Tuning a minibinder against bacterial uridine phosphorylase

The target is a bacterial uridine phosphorylase, or possibly one domain of it, with this sequence: MSEEYRYLKTMPHFVRAGVPLLTGFKRDRIAPYVVLAVKDPLVVGDGAEEDSLAAALDNGEVAARTGLFTTVTGTYEGAPVSIVSGGSGSPEAELALMDLFNFTDCTTVIRIGGCGAWSPKVGVGDIVISSGAVRDEGMTKAHVRAEYPAVADWQVVSAMKEAADQVGHPYHIGITRSGDSEYCGWGKPGPGGYLQEDHKQIIDYWSRAGVLNTDREAAAILTLCSLYGRRGGAVCSVGDNVVTGELHKSGSGQTAAITVGLSALARLFREDADA

The starting design is a 73-residue minibinder: KTYDTADEFLEWLGEDDPGLVYAASDFFNTYIKPFYPADEEIEVVSPDNGEEHSVSTTIGEADDAFNSFAARH

This is the structural model for those sequences.
Amino acid sequence: MSEEYRYLKTMPHFVRAGVPLLTGFKRDRIAPYVVLAVKDPLVVGDGAEEDSLAAALDNGEVAARTGLFTTVTGTYEGAPVSIVSGGSGSPEAELALMDLFNFTDCTTVIRIGGCGAWSPKVGVGDIVISSGAVRDEGMTKAHVRAEYPAVADWQVVSAMKEAADQVGHPYHIGITRSGDSEYCGWGKPGPGGYLQEDHKQIIDYWSRAGVLNTDREAAAILTLCSLYGRRGGAVCSVGDNVVTGELHKSGSGQTAAITVGLSALARLFREDADA
Amino acid sequence: KTYDTADEFLEWLGEDDPGLVYAASDFFNTYIKPFYPADEEIEVVSPDNGEEHSVSTTIGEADDAFNSFAARH
Repeated sequence: MSEEYRYLKTMPHFVRAGVPLLTGFKRDRIAPYVVLAVKDPLVVGDGAEEDSLAAALDNGEVAARTGLFTTVTGTYEGAPVSIVSGGSGSPEAELALMDLFNFTDCTTVIRIGGCGAWSPKVGVGDIVISSGAVRDEGMTKAHVRAEYPAVADWQVVSAMKEAADQVGHPYHIGITRSGDSEYCGWGKPGPGGYLQEDHKQIIDYWSRAGVLNTDREAAAILTLCSLYGRRGGAVCSVGDNVVTGELHKSGSGQTAAITVGLSALARLFREDADA
Repeated sequence: KTYDTADEFLEWLGEDDPGLVYAASDFFNTYIKPFYPADEEIEVVSPDNGEEHSVSTTIGEADDAFNSFAARH
């Protein structure tokens, strides 16, 4: 070490009595088993109860509500679970994840949400369990070089597979691609018809590489959980398939993804208690 | 170390890197300030290698301190 690095100060936390104002996480109100969700219907008040993670919990209570995040804590099959409902995308996931890691006793974070299929093997209404993710988003590259793989925790994948087998719903285990853009990043023109040739190839490139589906948060959860010593995972219901042209049907797969994800956390809780 | 005022805390935070204060100001304005009343009591905390630095203040006083720092720097 030739010189001491002088920029060791970090972004300050804005707290009240030890609780971060960004998320409102109180250590004794946030479970070790966490679901990070995008706009949970009952939490944001504009969606169907059957599609809600918060509605699936026993004795769910609001543990925190801030400008960007609302958290409901309860139990599922006896396991303590917190549902953190926030916005879409890897930068929003980072905000929640950093507070989970800095201010709570969180050990396991999973995504339960929606996705689009990019493989002809995956039907609309199926669920995809992410074994790993393509980091086709910018946020995780700021934390660790692109060569670092986004890998789901093997215990999480195993628990999700066992849960999915019990539910009996069609499922796949494989690689998810996480991206940032709803436009050029998957071949859709920007304003004025802006589109480069590279953009036109994105879906086909990943589909031919064996990628099953696309979302916006799986790579963030998998990468940051691995980097910071937590267990990460993701299970998503397929709303459409751009390769086959099959379109989303209401209620398709969401209940199964919720059941598989929450049952997986309950399995992990029981296994962790027996260890 | 506990500072008496947000101004003193920000002078410490930015002494070798004023850009960190500007980044903290942007974070505060984007994610914190819009969601809390000006009289909300807060602490601003920055871990430093082996020592924690903090100030007790309010949203409004922190906002004033960020603006004052920008005017001075």

The site is built mostly from the target's N-terminal region. A loop from Y7 to P12 leads into a short strand, H13 to V15, followed by loop residues R16, L21 and L22. Another loop, T66 to L68, and the helix residue L95 complete the surface. It offers both hydrophobic side chains to cover and backbone groups to hydrogen-bond with.

The starting binder lays its second helix across target M11, P12, F14 and the nearby leucines, while its first strand pairs with the backbone of target H13 and V15. All structures and binding effects here are computed rather than measured, so they may be mistaken. Each mutant is made from, and compared with, the best design so far, called the reference.

H53→F, in the binder's second strand, ranks better than the start. Neither the histidine nor the phenylalanine keeps a lasting contact with the target. Elsewhere, binder D16 gains a salt bridge to target R6 and rests against target Y7, while binder L13 loses touch with target K9. The new ring may act through the binder's own fold, but the contacts give no direct explanation. This mutant becomes the reference.

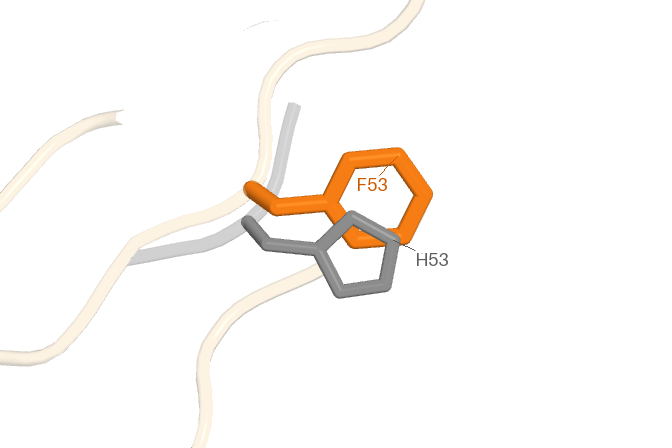
H53→F, with the old side chain gray and the new one orange; target residues, blue in the close-ups, are too distant to appear here. Throughout, dashed lines are the polar contacts of just the one model drawn; the text follows the consensus of the predictions, so the two can differ.

V45→Y, in the first strand, is predicted to weaken binding. The backbone hydrogen bond to target H13 survives, and the tyrosine adds packing against target H13, V15 and F103. Binder L20 and A23 also gain contact with target M11, although the salt bridge from binder D16 to target R6 disappears. Touching more of the target is evidently not enough. Valine favors strand geometry, which may matter more here, and it stays.

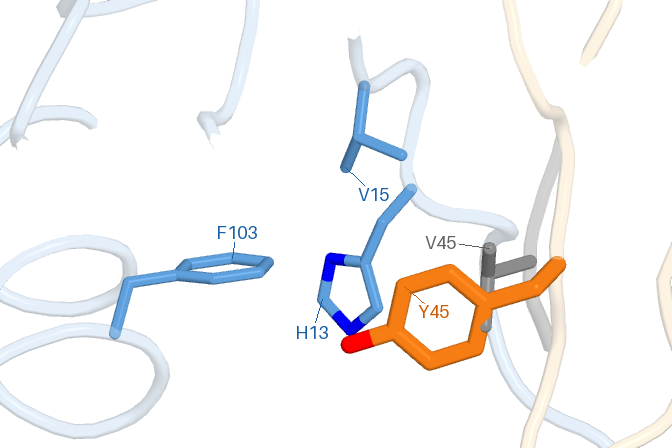
V45→Y beside target H13, V15 and F103.

With D17→I, in the loop after the first helix, predicted binding is far weaker. The aspartate lies against target Y7, whereas the isoleucine finds no stable partner, and neighboring binder D16 loses its contacts with target R6 and Y7. Aspartate often supports turns that a branched hydrophobic residue fits poorly, so a change in loop shape is a plausible cause. The mutation is dropped.

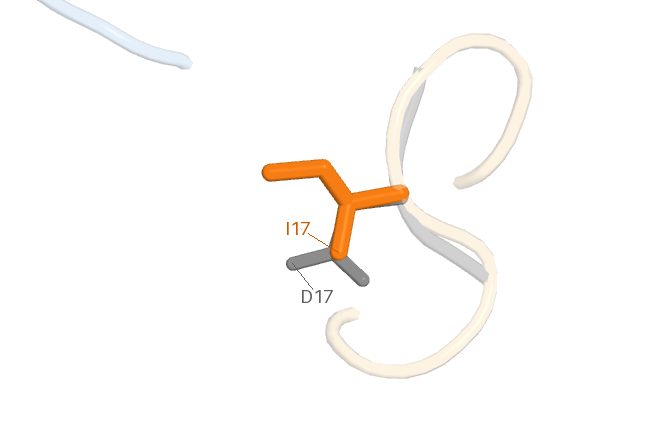
D17→I, with the old binder overlaid on the new pose and no target residue near enough to draw.

A23→V, in the second helix, is computed to be unfavorable. Alanine only grazes target M11 in the reference, and valine does the same, so the contacts do not account for the difference. Valine is a poorer helix former and may impose that cost without adding useful packing. The reference keeps alanine.

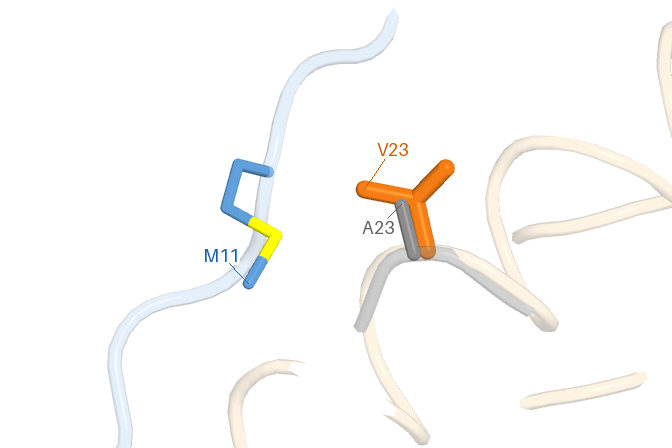
A23→V next to target M11.

The double mutant D17→Y/Y36→D changes two binder loops and ranks far worse. In the reference, D17 touches target Y7, while Y36 both lies against target L21 and hydrogen-bonds to its backbone. The mutant cannot be placed reliably on the target, so its contacts are unknown. A short, charged aspartate would struggle to do either job of Y36, but the two mutations cannot be judged separately, and neither is kept.

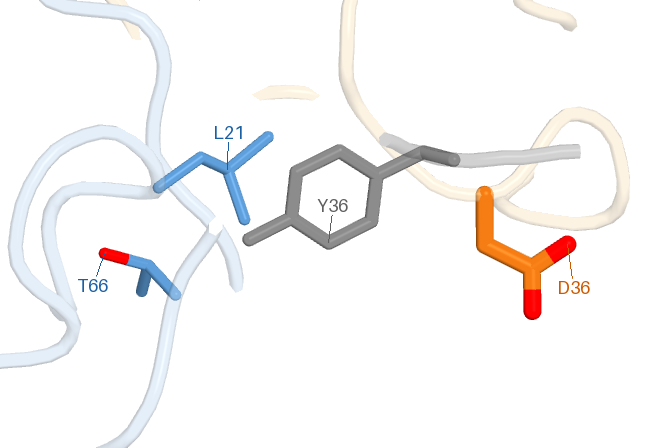
Y36→D with target L21 and T66, the mutant overlaid on the earlier design's pose.

For A23→L/V44→Y, the predicted effect is strongly negative, again with no trustworthy bound arrangement. Binder A23 has only marginal contact with target M11, but V44, in the first strand, sits against target P12 and F14 at the center of the site. Tyrosine may be too large for that space, though the leucine could also contribute. Both are discarded.

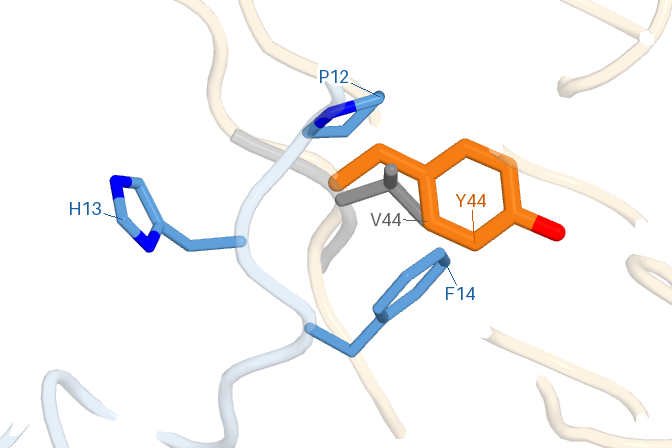
V44→Y among target P12, H13 and F14.

P47→E, toward the end of the first strand, is predicted to strengthen binding. Proline simply rests against target T10. The glutamate uses its backbone to hydrogen-bond with T10, including a main-chain pairing, and binder S46 gains a hydrogen bond to the same residue. Proline lacks an amide hydrogen and restricts the chain's shape, so the benefit may come more from removing it than from adding a charge. Binder D16 loses its contacts with target R6 and Y7, which suggests that its salt bridge is dispensable. E47 joins F53 in the reference.

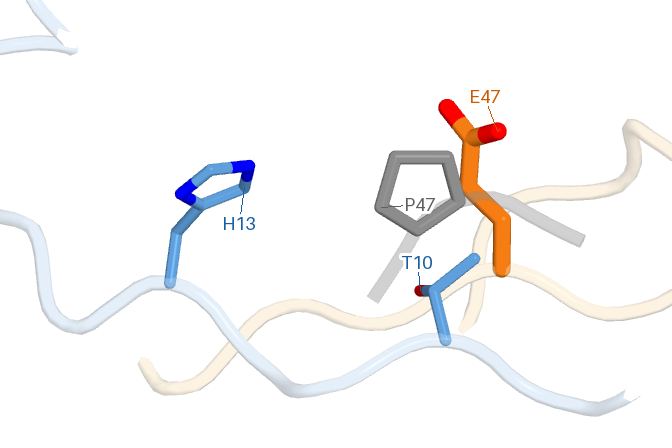
P47→E alongside target T10 and H13.

One position along, D48→W is computed to be highly unfavorable. The aspartate lies against target K9, where a small acidic residue suits the lysine's positive charge. With tryptophan, the complex has no dependable predicted structure. Added bulk and lost charge are both possible reasons, and D48 is retained.

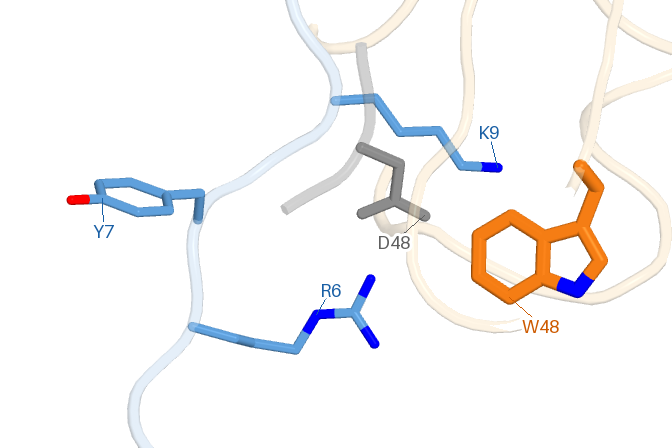
D48→W with target R6, Y7 and K9, the mutant superimposed on the earlier design's pose.

I32→H, in the second helix, ranks much worse. Isoleucine nestles among target F14, L21 and L22, while histidine reaches F14 and L21 but loses L22. A flat, polar ring is probably a poor match for this hydrophobic cluster, where its nitrogens would have few partners. The reference is unchanged.

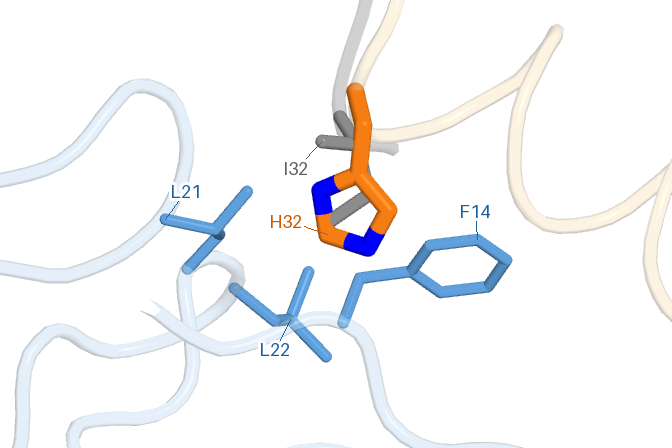
I32→H against target F14, L21 and L22.

Predicted binding is far weaker with S46→I, in the first strand. The serine hydrogen-bonds to target T10, including its backbone, and touches target P12. Isoleucine packs against target K9, T10 and P12 but has no hydroxyl to make those bonds. Binder D48 gains a salt bridge to target K9, yet binder W12 loses its hydrogen bond to that lysine and binder V44 loses target P12. The larger side chain seems to sacrifice well-placed polar contacts and disturb its neighbors, so serine stays.

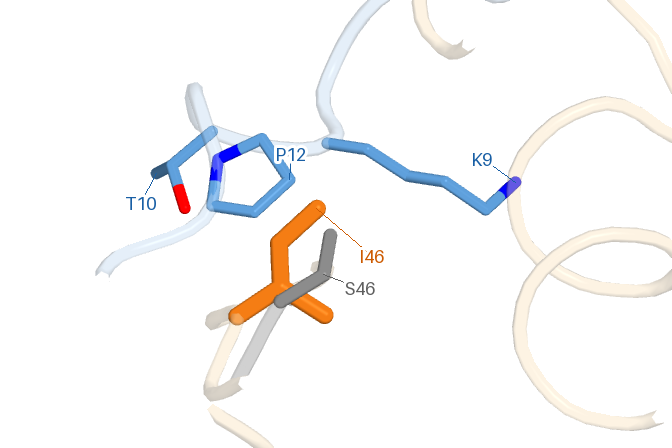
S46→I beside target K9, T10 and P12.

At the same position, S46→Q has a negative predicted effect, though a less severe one. Glutamine keeps a hydrogen bond to the backbone of target T10 and lies against K9 and T10. However, binder E47 loses its backbone bonds to T10, and binder D48 parts from target K9. Together, the two substitutions suggest that this spot needs a side chain that is short as well as able to hydrogen-bond. This one is also set aside.

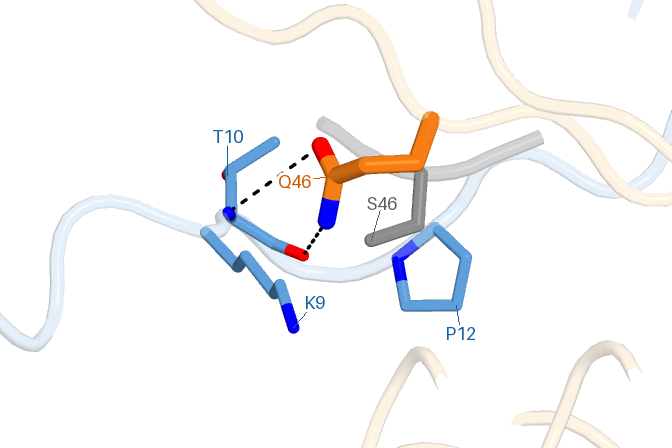
S46→Q with target K9, T10 and P12.

E15→A, in the loop after the first helix, ranks about the same as the reference. The glutamate forms a salt bridge with target K9, which alanine hardly reaches. Charge pairs on a protein surface often contribute little because water competes for both partners, and that may be the case here. The reference keeps E15.

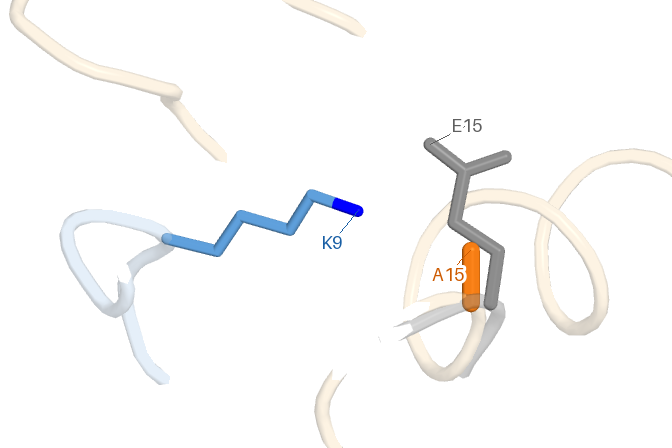
E15→A near target K9.

P37→E/S54→T is computed to be favorable. Position 37 lies in the loop after the second helix and position 54 in the second strand, and neither holds a persistent contact with the target before or after. The interface contacts therefore do not explain the gain. Threonine suits strands, and replacing proline may relax the loop, but neither mutation is tested alone. Both are carried into the new reference.

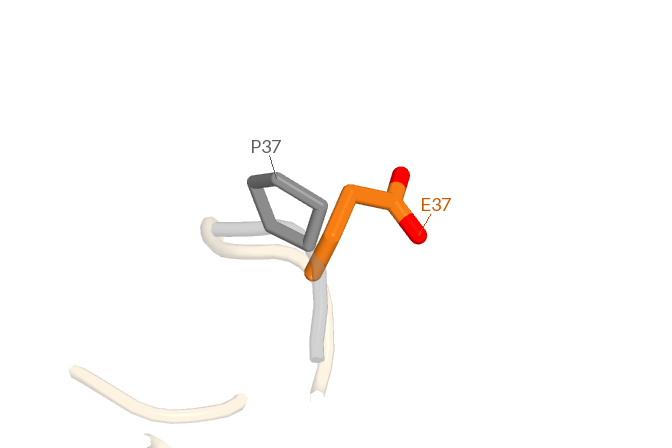
P37→E, with no target residue close enough to show.

F35→D, in that same loop, leaves predicted binding essentially unchanged. The phenylalanine leans on target G67, while the aspartate hydrogen-bonds to the backbone of that glycine. Glycine leaves its main chain accessible, so one kind of contact may be able to replace the other. With no clear gain, F35 remains.

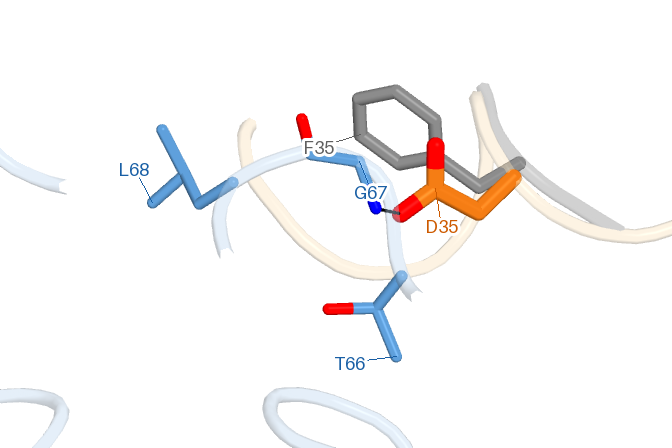
F35→D by target T66, G67 and L68.

E43→W, in the first strand, is predicted to weaken binding sharply. The glutamate pairs with target V15 through its backbone, and the mutant yields no reliable placement on the target. Tryptophan could in principle make the same bond, so that contact alone does not explain the result. The large ring may obstruct strand pairing, or the lost charge may matter. The mutation is not kept.

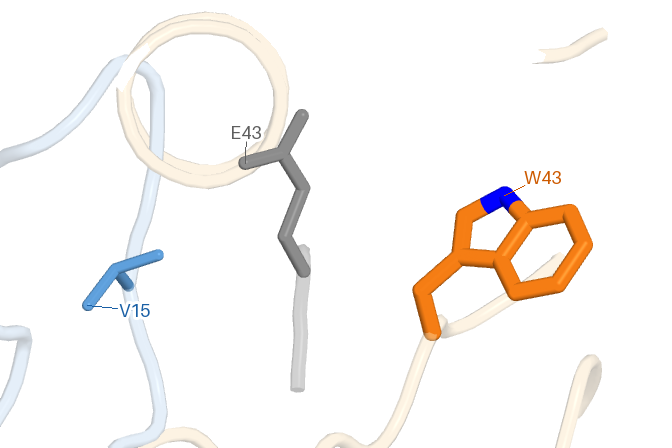
E43→W with target V15, the mutant overlaid on the earlier design's pose.

I32→M, back in the second helix, ranks far worse and is discarded. Methionine touches target F14, L21 and L22 just as isoleucine does, so no lost partner explains the drop. Since histidine also fares badly here, polarity cannot be the whole story. The likelier requirement is isoleucine's compact, branched shape, which neither a ring nor a flexible chain reproduces.

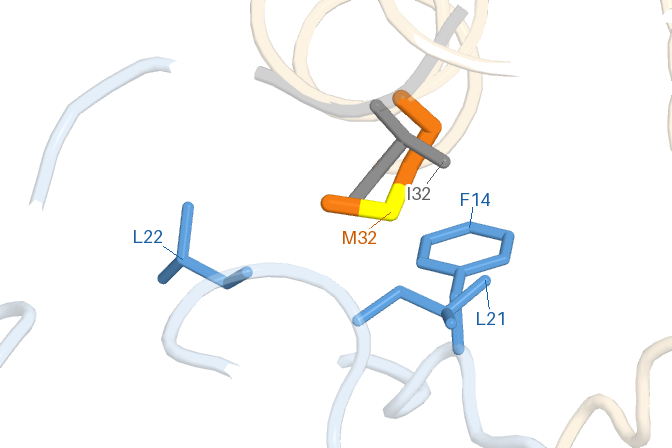
I32→M among target F14, L21 and L22.

The best design overall carries P37→E/P47→E/H53→F/S54→T. It ranks far better than the start, and its interface is predicted with confidence. Its sequence is: KTYDTADEFLEWLGEDDPGLVYAASDFFNTYIKPFYEADEEIEVVSEDNGEEFTVSTTIGEADDAFNSFAARH

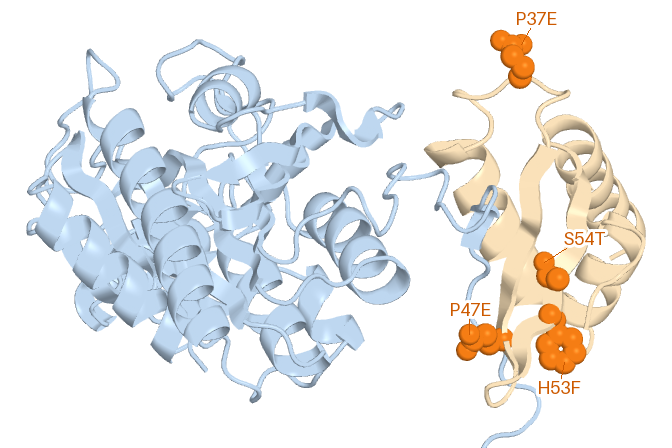
The whole final complex, with the target pale blue, the binder pale orange and the side chains that differ from the start as orange spheres.

Against this target, the predictions favor a hydrophobic face next to a strand that pairs with the target's backbone. In the modelled complex, binder F27, F28, I32, V44 and F66 surround target F14, binder Y31 covers target L22, L68 and L95, and binder Y36 holds target L21. Most of these are not tested individually, but position 32 clearly prefers isoleucine to histidine or methionine. On the same helix, position 23 does better with alanine than valine.

Along the strand, binder positions 43, 45 and 47 make backbone bonds to target V15, H13 and T10. The favored pattern is glutamate at 43, valine at 45, a small hydrogen-bonding serine at 46, glutamate in place of proline at 47 and aspartate at 48. Large aromatic residues are best avoided here, since every mutant that puts one on this strand ranks worse, even when it adds contacts.

In the binder's loops, the predictions favor keeping aspartate at 17, while they tolerate alanine at 15 and aspartate at 35. They also reward some changes away from the interface, namely F53 and the E37/T54 pair, so the residues that support the binding face deserve attention too.